Reading a nanobody interface on bacterial 5-hydroxyisourate hydrolase

The surface this nanobody covers on bacterial 5-hydroxyisourate hydrolase is made of strands and neighbouring loops, including the end of the chain. It mixes greasy leucines and aromatic rings with histidines, serines and an arginine. All structures and binding effects described here are computed by a prediction model, and none is measured in a laboratory.

The target sequence: MGLSTHILDLVTGMPAKGVKVSLSIDGEPAGESVTNDDGRCTDLLGARPLKAGVYRLVFHAGDYLGRSDEPPFFDVIPIDFTVTDTERHYHVPLLLSPFGYSTYRGS

The starting nanobody: QVQLQESGGGLVQAGGSLRLSCAASGSDSPILAMDWDRQAPGKQRELVATIDFNGIINYADSVKGRFTISRDNAKNTVYLQMNSLKPEDTAVYYCNAVYPDEDDDPVMYWGQGTQVTVSS

Structure prediction before any mutation:
């Protein structure tokens, strides 16, 4: 699979399980999945090869963060990135906190 | 091996201040985040403050306005300035660091903890 993600919950120190993640490419829906016990989505593209374009990953973090007594601050977290080299793997993890997040490109 | 060295804990009167430090070593990978947790006797461990590689900072509501997290990237060191301390702040304070693993997943490593005791 040419595209992967991983969510680390910085409050618990554990992977974030059960977060819906959706993918669009150049504005068109391309996939949807839910993070597993390891905080990963394994089927966003399925068996499809990468194509060049502007990719948007949307992490539907609100339901995950709302499992506390307080309403969550974040609802969805969109991350846009460009794929040009279709022969490489793109790993785009999320570091998640209740009032902040970060992402980076892995290898 | 990732190692985290906490310092700066101790006994202080209510209303006083302490500054905790934590130095991370043992990995050539860049640090993705550093944070402070605490655990009071009989309580669950809770996040106090975090700062990530982009400078995104989060505080627990119970410490907002009193505690300040900062870092020195050149030394891989995070600080927690604790002002206006209350007896409720008494806890073991743990430093944590997040590094990428061999798959570039973010993984958290925990320190040993330093005791902070606030007397009334």
């Amino acid at each position: 699979m040419g595209l992967s993600t991983h969510i680390l919950d910085l409050v618990t120190g554990m992977p974030a399980k059960g977060v819906k993640v959706s993918l669009s490419i150049d504005g068109e829906p391309a996939g949807e999945s839910v993070t597993n016990d390891d905080g990963r989505c394994t089927d966003l593209l399925g068996a499809r090869p990468l194509k060049a374009g502007v990719y948007r990953l949307v992490f539907h973090a609100g339901d995950y963060l709302g499992r506390s007594d307080e309403p969550p601050f974040f609802d969805v977290i969109p991350i846009d990135f460009t794929v040009t080299d279709t022969e490489r793997h793109y790993h785009v993890p999320l570091l998640l906190s209740p009032f902040g997040y970060s992402t980076y490109r892995g290898s | 091996q990732v190692q985290l060295q906490e310092s700066g804990g101790g006994l202080v009167q209510a209303g006083g201040s302490l500054r905790l430090s934590c130095a991370a070593s043992g990995s050539d990978s860049p640090i993705l985040a550093m944070d402070w947790d605490r655990q009071a006797p009989g309580k669950q461990r809770e996040l106090v403050a975090t700062i990530d590689f982009n400078g995104i900072i989060n505080y627990a509501d119970s410490v907002k306005g009193r505690f300040t997290i900062s870092r020195d990237n050149a030394k891989n060191t995070v600080y927690l300035q604790m002002n206006s301390l209350k007896p409720e702040d008494t806890a073991v304070y743990y430093c944590n660091a997040v590094y990428p693993d061999e798959d570039d997943d973010p993984v958290m490593y925990w320190g040993q903890g330093t005791q902070v005791t606030v007397s009334s």

Numbering runs sequentially along each chain rather than by an antibody scheme. Each step changes the binder and is compared with the parent sequence, the best design up to that point.

We begin with binder Leu32 in CDR1, which rests against target Tyr104, and binder Phe53 in CDR2, which meets target Leu95, Ser102 and Tyr104. What do p.Leu32Phe and p.Phe53Tyr do?

Result: Predicted binding is about the same, and the parent stays. Phe32 keeps the contact with target Tyr104, while Tyr53 finds no lasting partner, and binder Ala33, Ile56 and Asn58 lose contacts. Those interactions may contribute little, or the larger Phe32 may compensate.

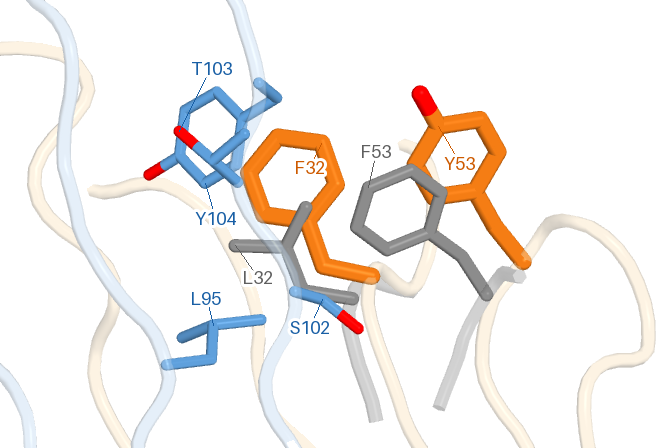
The changes p.Phe53Tyr and p.Leu32Phe near target Leu95, Ser102 and Tyr104, with old side chains gray, new ones orange and target residues blue. The close-ups each come from a single predicted structure, whose polar contacts are dashed; the text follows the consensus of the predictions, so the two can differ.

Binder Asp52 in CDR2 hydrogen-bonds to target Ser102. Binder Asp104 in CDR3 bonds through its backbone to target Tyr104, lies against Gly106 and hydrogen-bonds to Ser107. How do p.Asp52Leu and p.Asp104Tyr fare?

Result: The pair is expected to hurt and is dropped. The model cannot place this binder with confidence. Losing two carboxylates that suit serine partners is a plausible cause, though their shares cannot be separated.

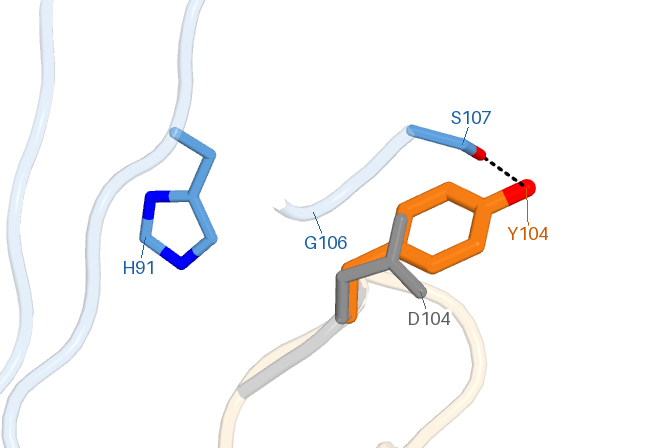
The change p.Asp104Tyr beside target His91, Gly106 and Ser107.

In CDR3, Val98 touches target Leu8, while Asp105 sits against target His6, forms a salt bridge with Arg40 and hydrogen-bonds to His91. What follows from p.Val98Ile with p.Asp105Trp?

Result: This variant comes out behind in the prediction, with no reliable docking position. Isoleucine adds little bulk, but tryptophan is large and cannot form a salt bridge, making it the likelier culprit.

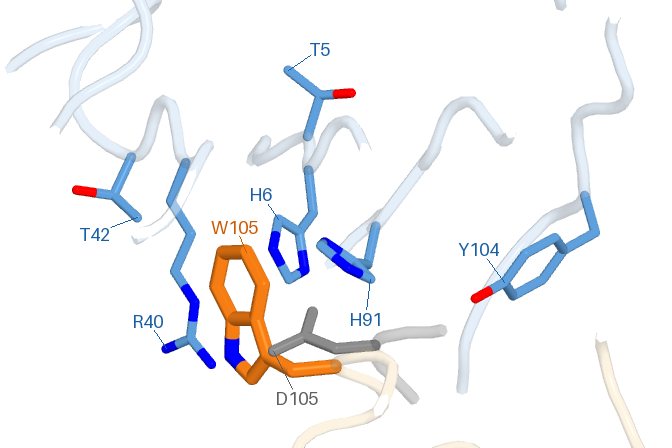
The change p.Asp105Trp among target His6, Arg40, His91 and Tyr104.

Binder Ala33 in CDR1 contacts target Leu10, and binder Met108 in CDR3 lies over target Gly13. What happens with p.Ala33Leu and p.Met108Lys?

Result: Together they are predicted to boost binding greatly, and this becomes the parent sequence. Leu33 reaches both target Leu10 and Leu95. Lys108 stays over target Gly13 and adds a hydrogen bond to the Leu10 backbone. Elsewhere, binder Leu47 and Ala60 meet target Phe99 and binder Asp52 settles against target Ser102, while Phe53 and Ile56 give up contacts. Fuller greasy packing and a new polar anchor could both contribute.

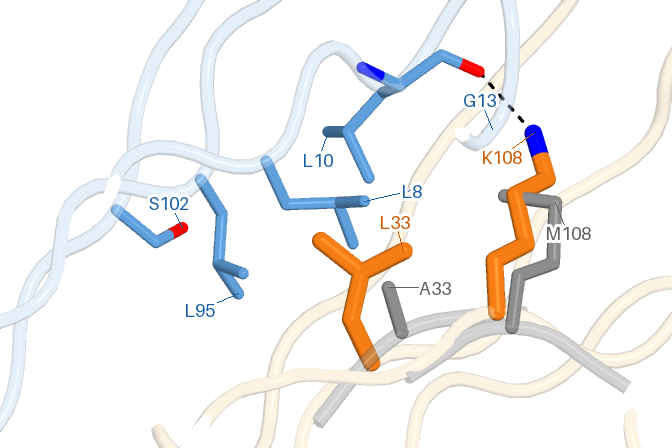
The changes p.Met108Lys and p.Ala33Leu near target Leu8, Leu10, Gly13 and Leu95.

In CDR2, Phe53 now rests only on target Tyr104, and Tyr59 just grazes target Phe99. Where do p.Phe53His and p.Tyr59Phe take us?

Result: They come out ahead in the prediction and are carried forward into a new parent. His53 only brushes target Thr103 and Tyr104, and Phe59 remains at the fringe of target Phe99. The contacts do not explain the gain.

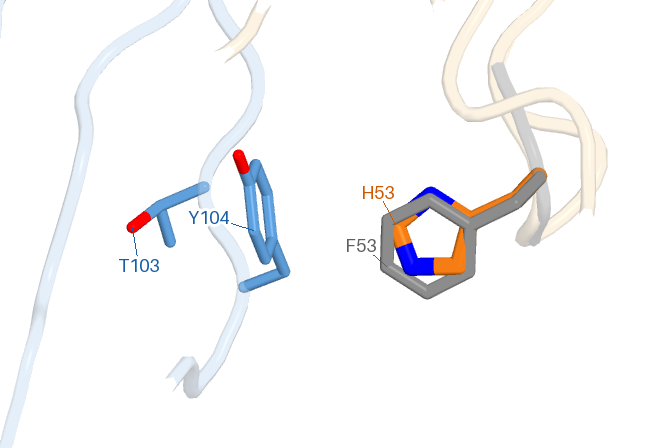
The change p.Phe53His beside target Thr103 and Tyr104.

Take that lightly engaged His53, along with binder Asp104 and its bonds to target Tyr104 and Ser107. What is the effect of p.His53Leu and p.Asp104Gly?

Result: Predicted binding diminishes sharply, and the parent stands. No trustworthy complex emerges. Glycine removes the carboxylate and makes the backbone more flexible, which may unsettle CDR3, although Leu53 could share the blame.

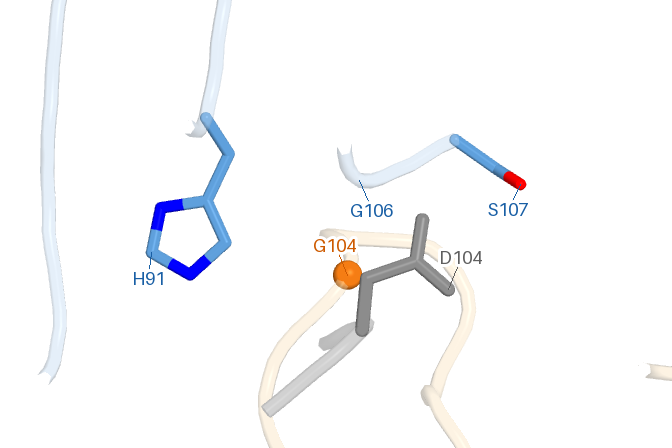
The change p.Asp104Gly near target His91, Gly106 and Ser107.

Binder Asp105 engages target His6, Arg40 and His91, and binder Lys108 bonds to the backbone of target Leu10. How does the design respond to p.Asp105Ser and p.Lys108Arg?

Result: The combination is expected to hurt badly and is set aside. Its placement is uncertain. Arginine preserves the positive charge at 108, whereas serine removes the negative charge at 105, so the missing salt bridge is the first suspect.

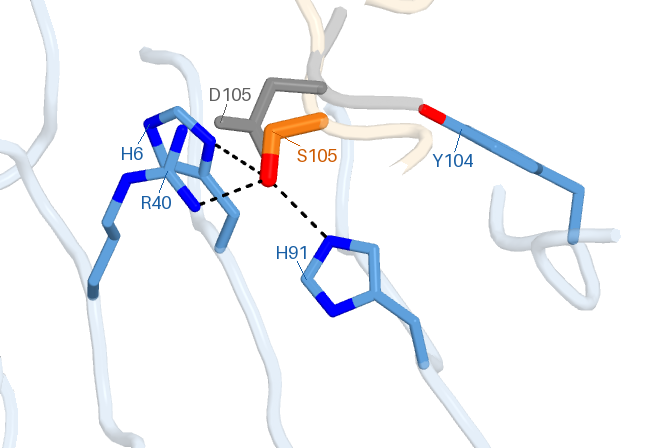
The change p.Asp105Ser facing target His6, Arg40 and His91.

Binder Leu33 lies against target Leu10 and Leu95, and binder Phe59 skims target Phe99. What about p.Leu33Phe with p.Phe59Asp?

Result: This design falls far behind in the prediction. Phe33 retains both leucine partners, while Asp59 has no consistent contact. The rigid ring may fit less well than leucine, or a charge may be unwelcome at 59; the contacts alone cannot decide.

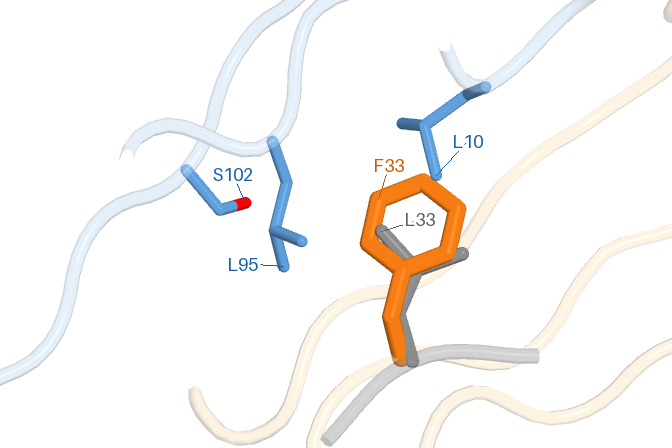
The change p.Leu33Phe against target Leu10, Leu95 and Ser102.

Binder Pro106 in CDR3 nestles among target His6, Leu8, Pro93 and Leu95, close to where binder Asp104 holds the target's tail. What do we get from p.Asp104Tyr and p.Pro106Tyr?

Result: A large loss of binding is predicted, and the model settles on no dependable arrangement. Two bulky rings probably crowd this part of the interface, while also removing proline's rigidity and aspartate's charge.

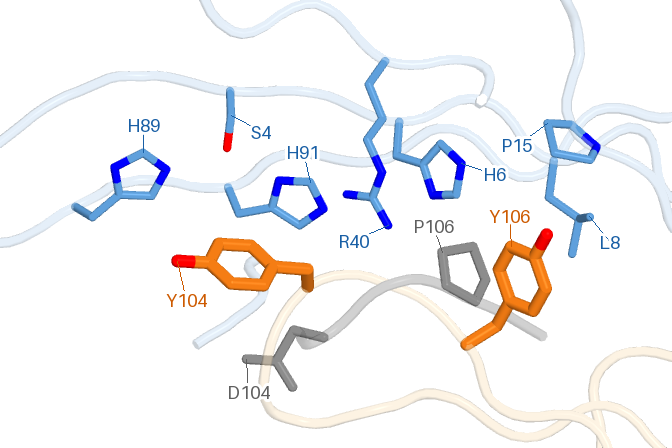
The changes p.Pro106Tyr and p.Asp104Tyr near target His6, Leu8, Arg40 and His91.

Binder Leu32 still leans on target Tyr104, and Thr50 in CDR2 scarcely reaches target Phe99. How do p.Leu32Phe and p.Thr50Ile compare with the parent?

Result: They are expected to hurt, so neither is kept. Yet Phe32 holds on to target Tyr104, Ile50 presses against target Phe99, and binder Asn58 gains a hydrogen bond to that residue's backbone. These contacts leave the decline unexplained: a busier interface need not be a better one.

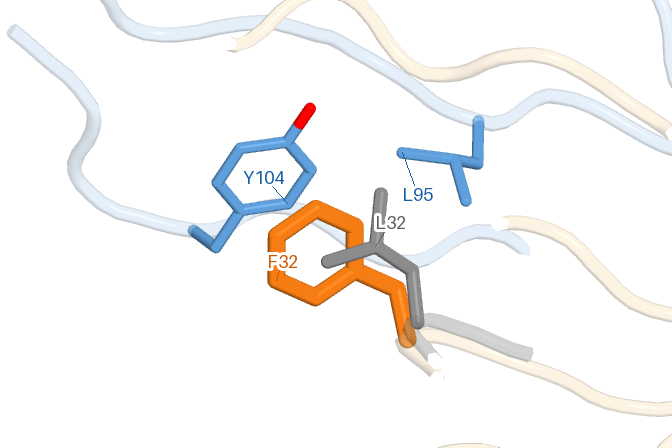
The change p.Leu32Phe beside target Leu95 and Tyr104.

Leu33 spans target Leu10 and Leu95, while Lys108 bonds to the target's Leu10 backbone and covers Gly13. What if p.Leu33Ala and p.Lys108Met restore the starting residues?

Result: The reversal is predicted to diminish binding greatly, and the parent remains. Ala33 hardly reaches target Leu95. Met108 touches target Leu10 and Gly13 but cannot donate lysine's hydrogen bond, and binder Asp52 loses its bond to target Ser102. This supports the value of Leu33 and Lys108 as a pair, without dividing the credit.

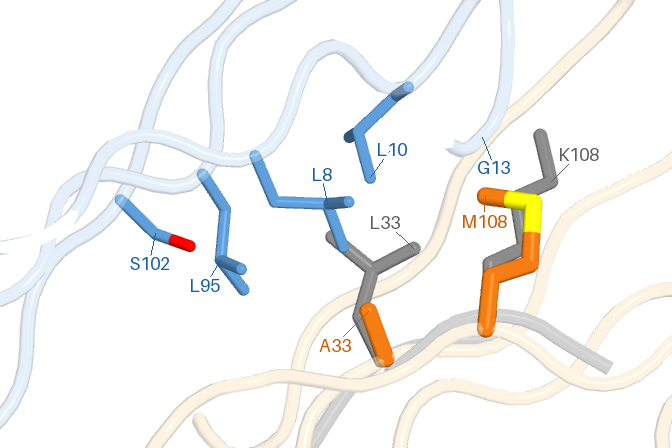
The changes p.Lys108Met and p.Leu33Ala near target Leu10, Gly13, Leu95 and Ser102.

Asp35 in CDR1 has no regular partner on the target, whereas Pro106 sits among target His6, Leu8, Pro93 and Leu95. What comes of p.Asp35Gln and p.Pro106Ser?

Result: The prediction puts this variant far behind and leaves its position in doubt. Small, polar serine probably replaces neither proline's greasy surface nor its restraint on the loop. An indirect effect of Gln35 is also possible.

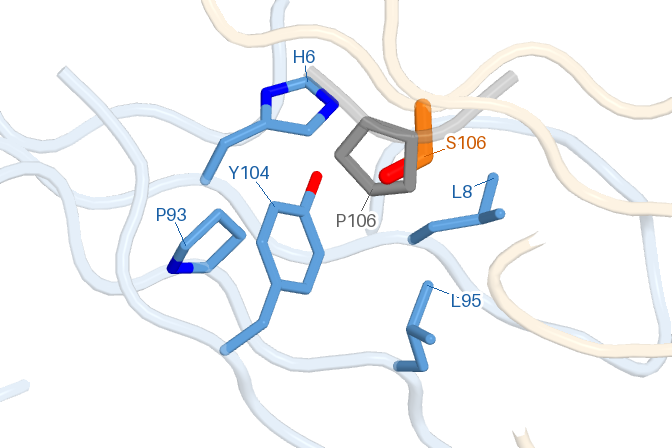
The change p.Pro106Ser, with the variant laid onto the parent's pose, among target His6, Leu8, Pro93 and Leu95.

Consider Pro106 in the same niche, together with Phe59 at the edge of target Phe99. How do p.Phe59Thr and p.Pro106Leu perform?

Result: They are expected to hurt severely. Thr59 stays marginal. Leu106 contacts target His6, Leu8, Leu95 and Tyr104, even forming a backbone hydrogen bond to His6, but no longer meets Pro93. Binder Asp104 meanwhile loses much of its hold on the target's tail, suggesting that proline shapes the loop for its neighbours.

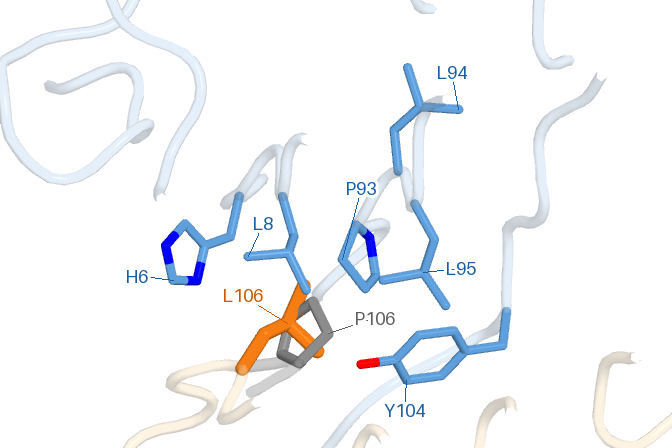
The change p.Pro106Leu among target His6, Leu8, Pro93, Leu95 and Tyr104.

Binder His53 brushes target Thr103 and Tyr104, and binder Val98 now touches both target Leu8 and Leu95. What do p.His53Ile and p.Val98Ala bring?

Result: Binding is predicted to diminish steeply, with no convincing docked structure. Alanine may leave a gap against the target's leucines. However, this is the second setback involving an aliphatic residue at 53, so either change could matter.

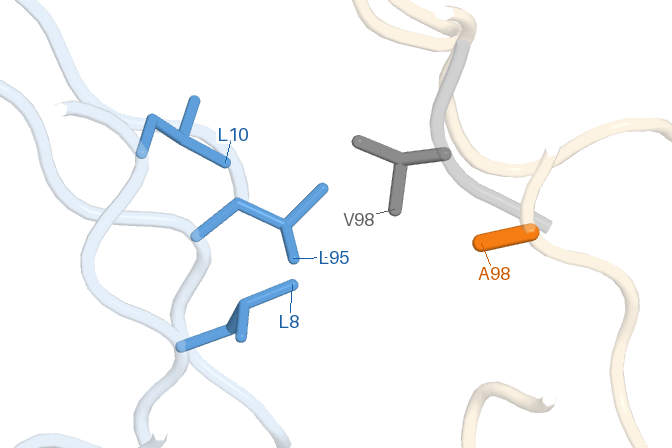
The change p.Val98Ala facing target Leu8, Leu10 and Leu95.

Binder Asp35 makes no persistent target contact, and Phe59 only grazes target Phe99. What is the outcome of p.Asp35Gly with p.Phe59Tyr?

Result: The pair comes out behind in the prediction and is discarded. Both positions stay about as remote as before, but framework Leu47 loses contact with target Val11. Glycine at 35 might loosen the nanobody's binding face from within.

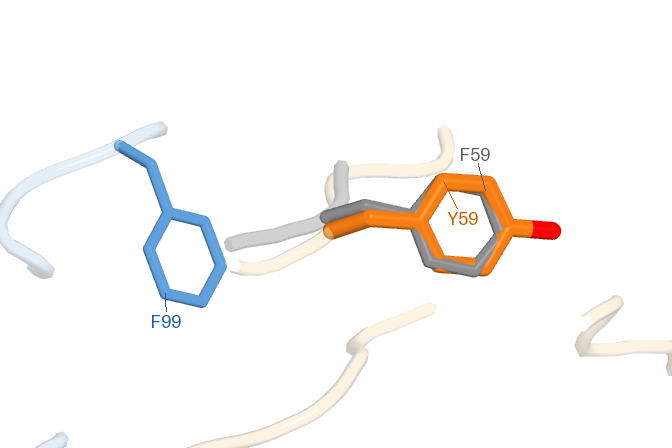
The change p.Phe59Tyr beside target Phe99.

Back in CDR3, Asp105 meets target His6, Arg40 and His91, while Val107 makes slight contact with target Leu8. What happens under p.Asp105Thr and p.Val107Met?

Result: A large drop in binding is predicted. Thr105 keeps target His6, but its salt bridge to Arg40 becomes an ordinary hydrogen bond and the His91 bond disappears. Met107 remains peripheral. Binder Asp104 shifts its backbone bond from target Tyr104 to His91, and binder Thr50 gains contact with target Phe99. A neutral hydroxyl seems a poor substitute for the charge at 105.

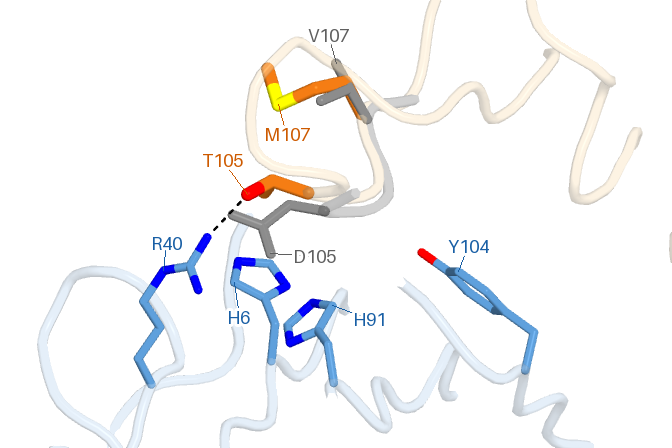
The changes p.Asp105Thr and p.Val107Met, with target His6, Arg40, His91 and Tyr104.

Take binder Asp35, away from the target, and Pro106, set against target His6, Leu8, Pro93 and Leu95. How do p.Asp35Ile and p.Pro106Met turn out?

Result: These changes are expected to hurt greatly, and the model offers no secure placement. Methionine is greasy but flexible, which again suggests that proline's shape matters, although Ile35 may contribute.

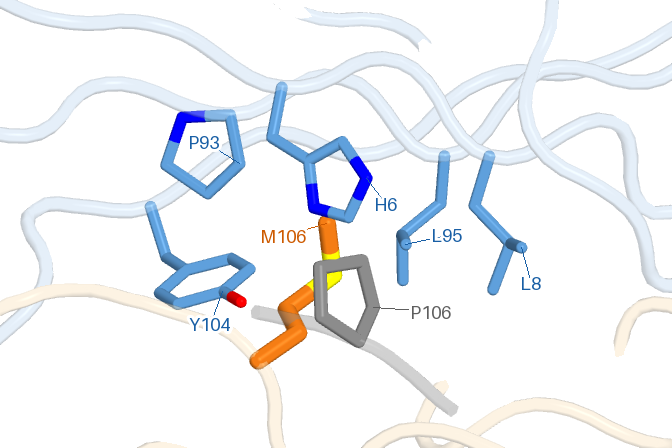
The change p.Pro106Met near target His6, Leu8, Pro93 and Leu95.

Binder Thr50 and Phe59 both lie at the margin of target Phe99. What do p.Thr50Ile and p.Phe59Tyr do together?

Result: Predicted binding is essentially unchanged, so the parent is retained. Ile50 makes firmer contact with target Phe99, while Tyr59 still only skims it. Unless the changes cancel, this points tentatively to Phe32 and Gly35 as the sources of the earlier losses involving Ile50 and Tyr59.

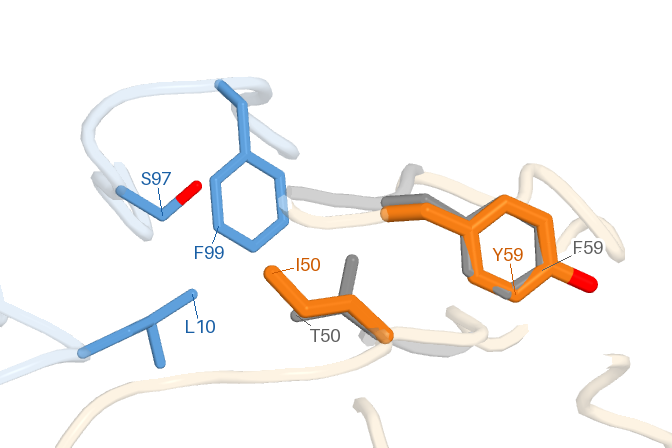
The changes p.Thr50Ile and p.Phe59Tyr near target Leu10, Ser97 and Phe99.

The best design overall carries p.Ala33Leu, p.Phe53His, p.Tyr59Phe and p.Met108Lys. It comes out far ahead of the start in the prediction, with a confidently modelled interface.

Its sequence: QVQLQESGGGLVQAGGSLRLSCAASGSDSPILLMDWDRQAPGKQRELVATIDHNGIINFADSVKGRFTISRDNAKNTVYLQMNSLKPEDTAVYYCNAVYPDEDDDPVKYWGQGTQVTVSS

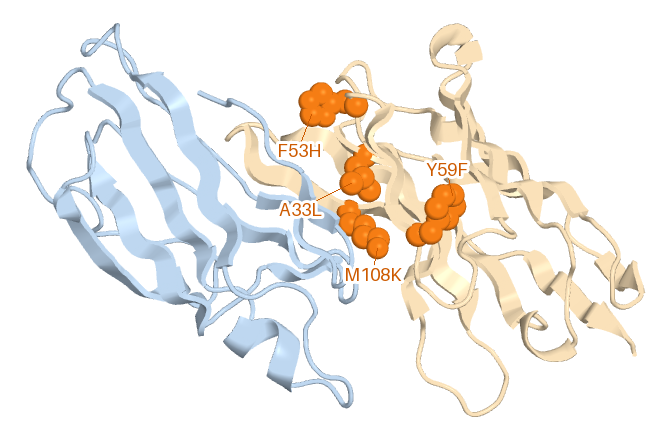
The whole final complex, with the target pale blue, the binder pale orange and side chains that differ from the start as orange spheres.

What, then, does this target want? Bearing in mind that every change was tried in a pair, the predictions favor a CDR3 with Asp104 holding the target's tail, a negative Asp105 facing target Arg40 and His91, and a compact, rigid Pro106 among target His6, Leu8, Pro93 and Leu95. They favor medium-sized greasy side chains, Leu33 and Val98, against the target's leucines, with Lys108 donating a hydrogen bond to the target's Leu10 backbone.

Around that core, the favored design keeps Asp52 on target Ser102, Leu32 on target Tyr104, and Leu47, Asn58 and Ala60 around target Phe99. It has histidine at 53 and an aromatic ring at 59, for reasons the contacts leave unclear. The predictions argue against removing the aspartates at 104 and 105, replacing Pro106, or putting leucine or isoleucine at 53, and they give no encouragement to altering Asp35 or adding bulk merely to gain contacts.